# Mutating a minibinder against an Asgard NTP transferase domain-containing protein

The target is an NTP transferase domain-containing protein from the Asgard group.

Target sequence: MEDICLAILCGGQSNRFRSNKSLAEFHEEPLISHMIGIARKTSNSVFVVVSNNEQKQQIQPLIGNVPTVLDPKGYPSCPLTASLAAFKACQKQFCHLLPIDTPLLKPALVELVLKLHNNHDAVVPRWSSGYIEPLHSLYKTASAIPAAKKLLASRSLKMRNLVNALEDVLFISVEILRQVDPYLDSFKNANTREELRQLEKQ

Starting binder sequence: GKSKEQALAEARSDAVQYHRVFVFVQGDPSEEQVRAFSKIAAPKLQKALGPYGVTPEESEAIMNAALELVLKELREARQ

All structures and changes in binding described here are computational predictions, not laboratory measurements.

## The binder's first helix

The first variant carries F22I, and the modelled interface deteriorates. In the parent, the binder's Phe22 hydrogen bonds through its backbone to the target's Gln179. Isoleucine has the same backbone atoms, yet the variant cannot be placed reliably on the target. Its side chain branches close to the main chain, which may disturb the local helix geometry.

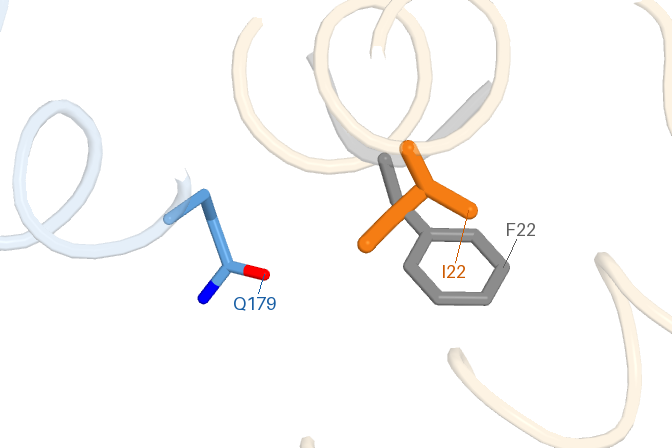
F22I beside the target's Gln179, with the old side chain in gray, the new one in orange and target residues in blue. Throughout, dashed lines are the polar contacts of just the one model drawn; the description keeps to bonds found in a majority of the models.

Y18D gives a much poorer predicted binder. The binder's Tyr18 rests on the target's Ile176 and makes a backbone hydrogen bond to Gln179, whereas aspartate leaves the binding mode uncertain. A charge is probably hard to accommodate against the nonpolar Ile176, and the target's nearby Glu175 may also repel it.

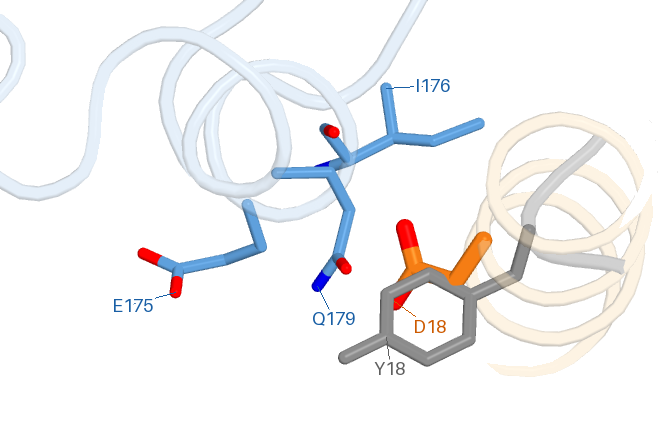
Y18D with the target's Glu175, Ile176 and Gln179.

With D14T, the modelled interface deteriorates. The binder's Asp14 only grazes the target's Phe171, Ser173 and Ile176, but the threonine variant has no dependable docking position. Such light contacts do not readily explain the loss.

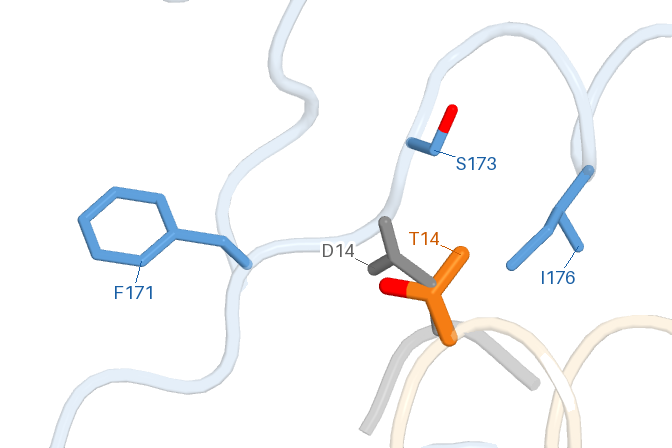
D14T with the target's Phe171, Ser173 and Ile176.

S13M leaves predicted binding essentially unchanged. The binder's Ser13 brushes the target's Leu170, and the longer methionine finds no lasting contact. This position seems peripheral, so the added hydrophobic surface goes unused. The parent keeps its serine.

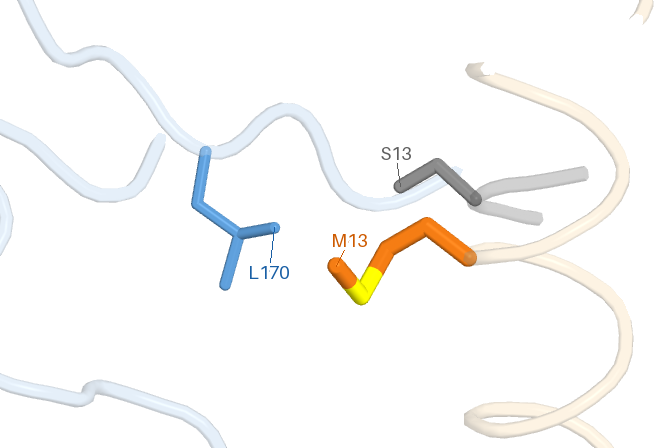
S13M near the target's Leu170.

The D14S variant is a poorer predicted binder. Serine, like threonine, replaces the light touch of the binder's Asp14 with an uncertain binding mode. Since serine is unbranched, branching alone cannot account for both results, and the missing carboxylate is a more plausible common cause.

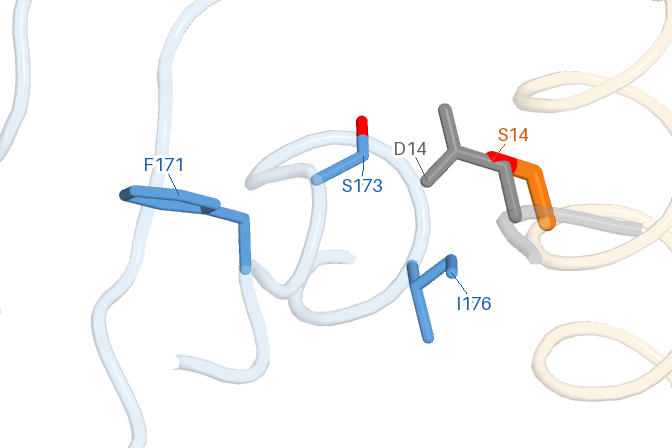
D14S with the target's Phe171, Ser173 and Ile176.

For Y18N, the modelled interface holds about level. The binder's Asn18 retains the packing on the target's Ile176 and the backbone hydrogen bond to Gln179, and adds a side-chain hydrogen bond to that glutamine. The binder's Val21 also reaches the target's Leu116. A neutral amide can apparently stand in for the ring, but with no clear gain, Tyr18 stays.

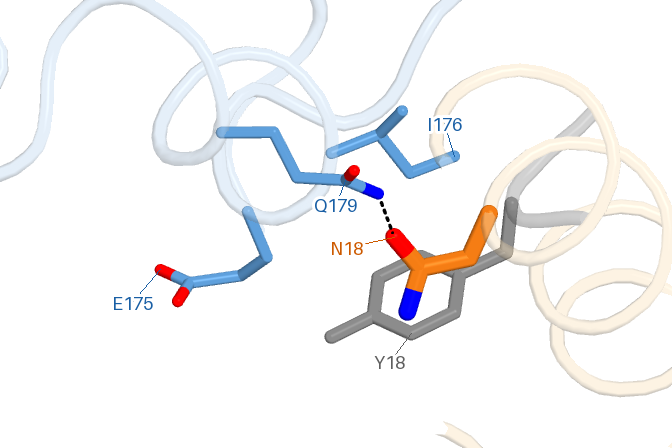
Y18N with the target's Glu175, Ile176 and Gln179.

Y18R makes the modelled interface deteriorate sharply. In place of tyrosine's contacts with the target's Ile176 and Gln179, there is no reliable arrangement of the two proteins. Arginine might have been expected to pair with the target's Glu175, but both charges have now fared badly here, suggesting that the site prefers a neutral residue.

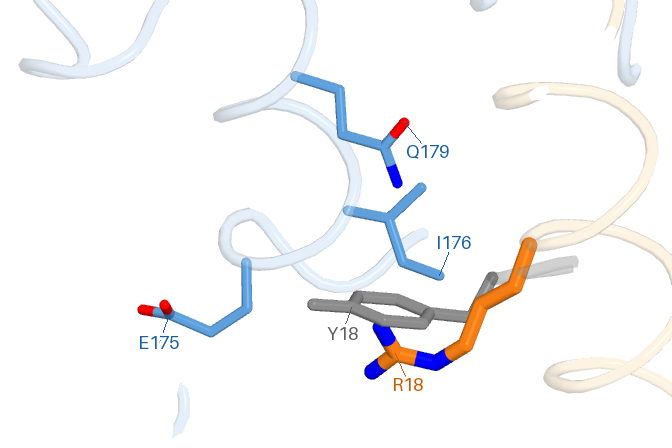
Y18R with the target's Glu175, Ile176 and Gln179.

## Helix 1 and the target's helical surface

V21A yields a better predicted binder. The binder's Val21 lies against the target's Leu112, Ile176 and Gln179, and alanine keeps only the Leu112 contact. Elsewhere, however, the binder's Tyr18 now meets the target's Glu175, and its Arg20 meets the target's Leu116. The smaller side chain may let the helix settle more comfortably, so a residue can help by touching less. This variant becomes the parent.

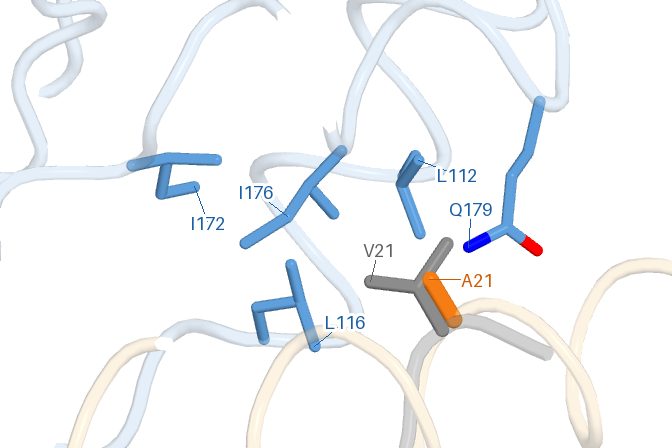
V21A among the target's Leu112, Leu116, Ile172, Ile176 and Gln179.

Predicted binding weakens with F24M. The binder's Phe24 covers the target's Glu111, Leu112 and Lys115, while methionine trades Glu111 for Leu116. Farther along the helix, the binder's Gln17 loses its hydrogen bond to the backbone of the target's Phe171 and its packing on Ile172 and Ile176. A flat, rigid ring may steady the helix better than a flexible chain does.

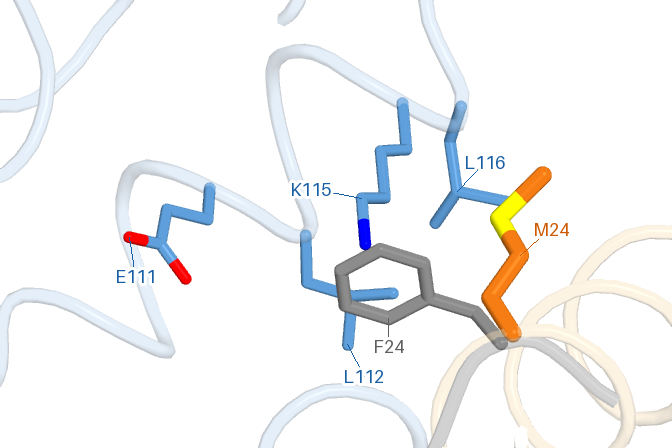
F24M with the target's Glu111, Leu112, Lys115 and Leu116.

The modelled interface deteriorates markedly with D14I. Of the target residues that the binder's Asp14 skims, isoleucine keeps only a faint touch on Ile176, and the binder's Tyr18 loses its backbone hydrogen bond to the target's Gln179. Neither a hydroxyl nor a hydrophobic group has replaced aspartate successfully, which again points to a role for the carboxylate.

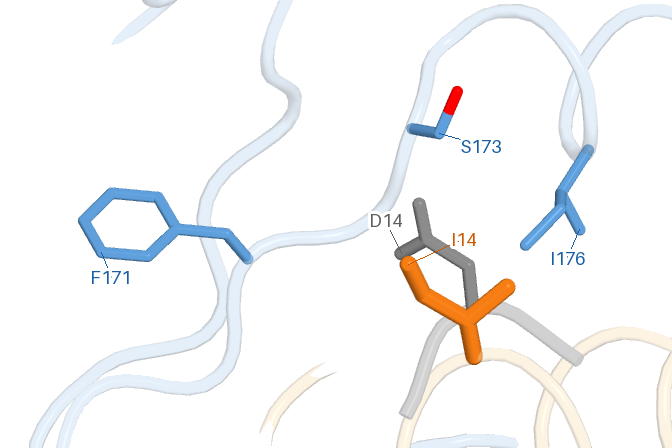
D14I with the target's Phe171, Ser173 and Ile176.

V25N produces a poorer predicted binder. The binder's Val25 packs against the target's Gln179, and asparagine makes a hydrogen bond to it instead. Meanwhile, the binder's Gln17 lets go of the target's Phe171, Ile172 and Ile176. The new bond seems not to repay the lost packing, perhaps because an amide must give up water to form it.

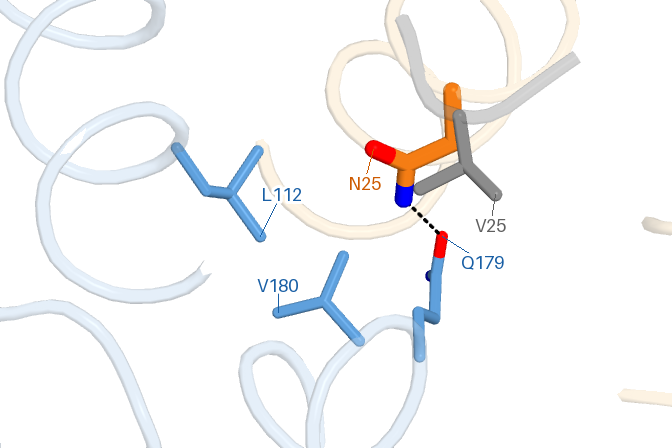
V25N with the target's Leu112, Gln179 and Val180.

## Helix 2 and the contact face of helix 1

With I40K, the modelled interface improves. Position 40 lies in the binder's second helix, where neither isoleucine nor lysine makes a persistent target contact. The binder's Gln17 shifts, gaining the target's Leu116 while losing Ile172 and the hydrogen bond to Phe171. These changes do not explain the gain, which may arise indirectly within the binder. Lys40 joins Ala21 in the parent.

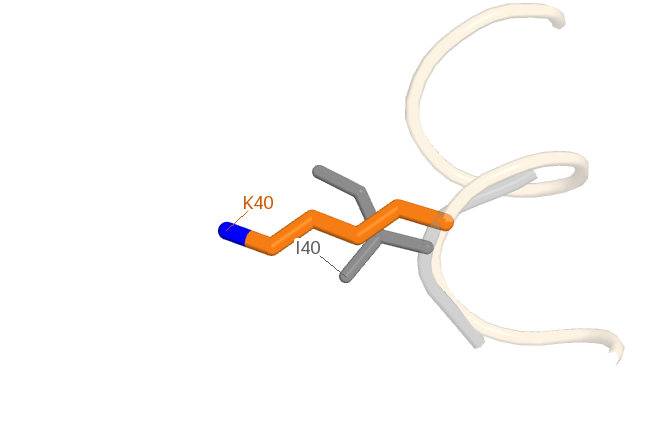
I40K, with no target residue close enough to be drawn.

F24D results in a far poorer predicted binder. The ring of the binder's Phe24 spans the target's Leu112 and the neighbouring Glu111 and Lys115, but the aspartate variant finds no convincing position. Although it could in principle pair with Lys115, aspartate offers little nonpolar surface and brings a like charge near Glu111. Together with methionine, it suggests that the broad ring matters.

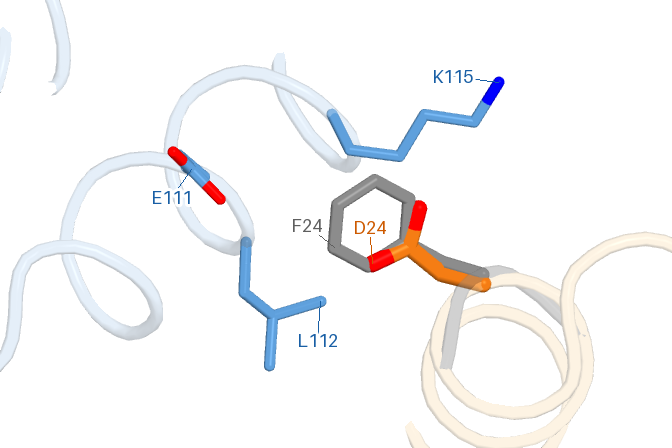
F24D, laid onto the parent's pose, with the target's Glu111, Leu112 and Lys115.

V25F brings a steep deterioration in the modelled interface. In this parent, the binder's Val25 only lightly touches the target's Gln179 and Val180. Phenylalanine does pack on Val180, but its bulk may hinder the seating of the helix. Taken with asparagine, this suggests that the position suits a compact nonpolar residue.

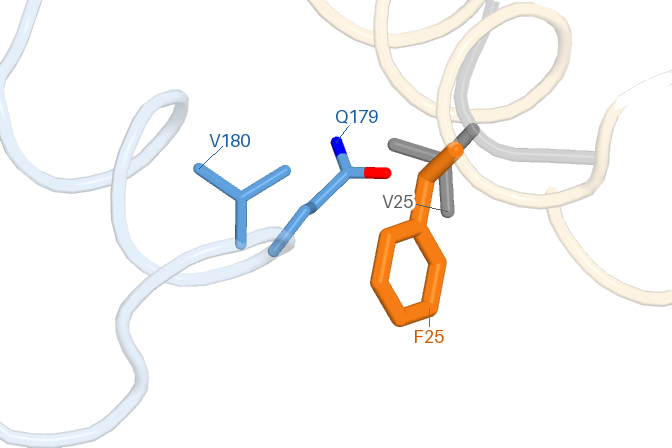
V25F with the target's Gln179 and Val180.

The A21S variant is a much poorer predicted binder. The methyl group of the binder's Ala21 sits against the target's Leu112, and adding a hydroxyl leaves the docking unresolved. Serine probably puts a polar group in a largely hydrophobic spot, and it also favors helices less. Given the valine result, this position appears to need a side chain that is both small and nonpolar.

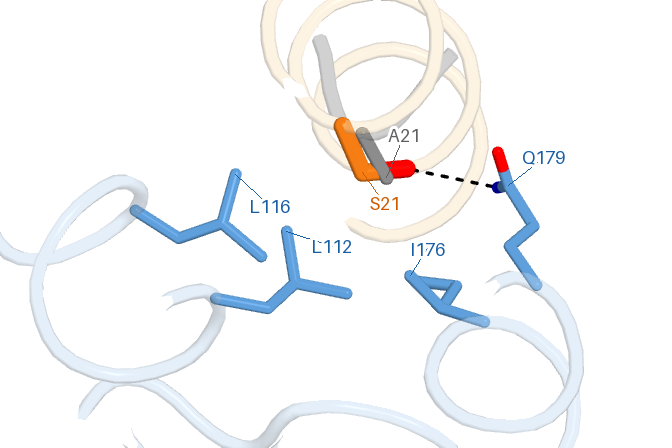
A21S among the target's Leu112, Leu116, Ile176 and Gln179.

With Q17K, predicted binding falls sharply. The binder's Gln17 lies against the target's Leu116 and Leu170 in this parent, while the lysine variant has no trustworthy binding mode. A likely reason is that lysine brings a full charge between hydrophobic side chains, where a neutral amide is easier to accommodate.

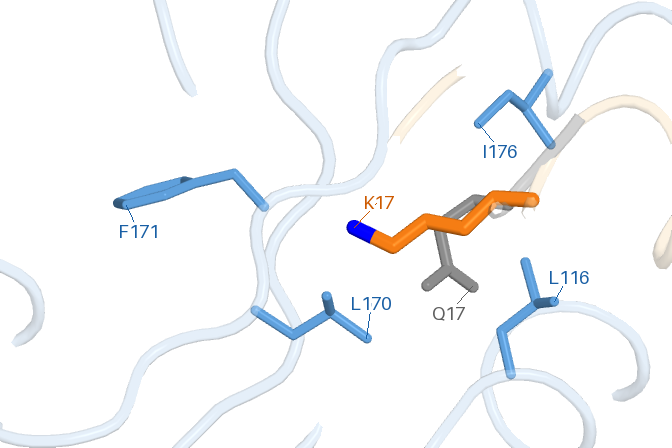
Q17K with the target's Leu116, Leu170, Phe171 and Ile176.

L49Y gives a better predicted binder. Neither leucine nor tyrosine at this position in the binder's second helix holds a contact with the target, but contacts on the first helix change. The binder's Asp14 now packs on the target's Ile176. The binder's Gln17 leaves the target's Leu170, regaining Ile172 and the hydrogen bond to the Phe171 backbone. Tyrosine may adjust how the binder's helices fit together, and it is carried forward.

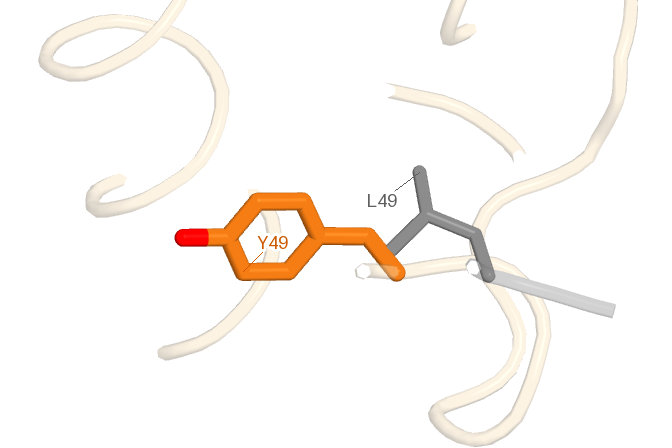
L49Y, with no target residue near enough to be shown.

Y18W causes a large deterioration in the modelled interface. Like tyrosine, the binder's Trp18 packs on the target's Ile176 and keeps the backbone hydrogen bond to Gln179. However, the binder's Asp14 loses the target's Ile176, and its Gln17 picks up the target's Leu170 again. The larger ring may displace the helix, though these modest shifts do not fully explain the size of the loss.

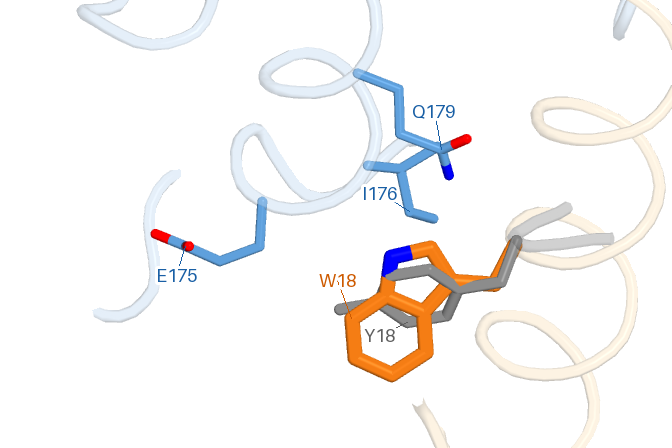
Y18W with the target's Glu175, Ile176 and Gln179.

## The assembled interface

The best design combines V21A, I40K and L49Y. It is a far better predicted binder than the starting design, and its interface is modelled with confidence.

Final binder sequence: GKSKEQALAEARSDAVQYHRAFVFVQGDPSEEQVRAFSKKAAPKLQKAYGPYGVTPEESEAIMNAALELVLKELREARQ

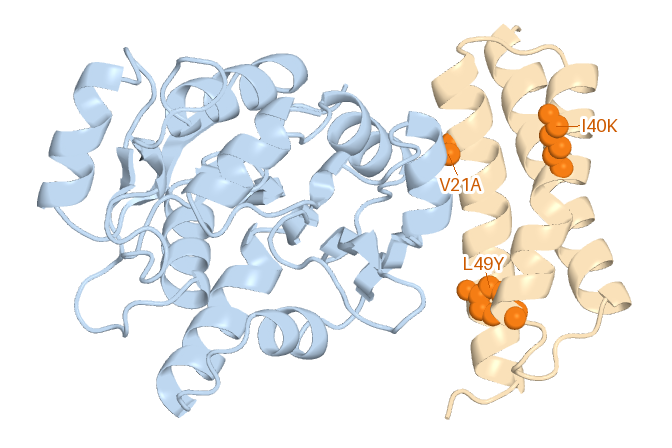
The final complex, with the target in pale blue, the binder in pale orange and the side chains that differ from the start as orange spheres.

## What this target wants from a binder

The predictions favor a helix laid across the target's Leu112 and Ile176, with polar contacts around this hydrophobic centre. In the final model, the binder's Glu10 forms a salt bridge with the target's Arg126, and the binder's Gln17 hydrogen bonds to the backbone of the target's Phe171 while packing on Ile172 and Ile176. The target's Gln179 forms hydrogen bonds with the backbone of the binder's Tyr18 and Phe22, and touches Phe37 from the binder's second helix. Glu10 and Phe37 were never mutated, so their importance is untested.

On the binder, the predictions favor a small nonpolar residue at 21, an aromatic ring at 24 and a compact nonpolar residue at 25. Position 18 does best with a neutral side chain no larger than tyrosine, with asparagine about as good. Asp14, Gln17 and Phe22 each outperform the replacements tried. Away from the contact face, Lys40 and Tyr49 improve predicted binding, presumably indirectly.

The models argue against a charge at binder position 18, lysine at 17, aspartate at 24, polar groups at 21 or 25, and extra bulk at 18, 21 or 25. A new hydrogen bond or packing contact is expected to help only if the rest of the helix stays well seated.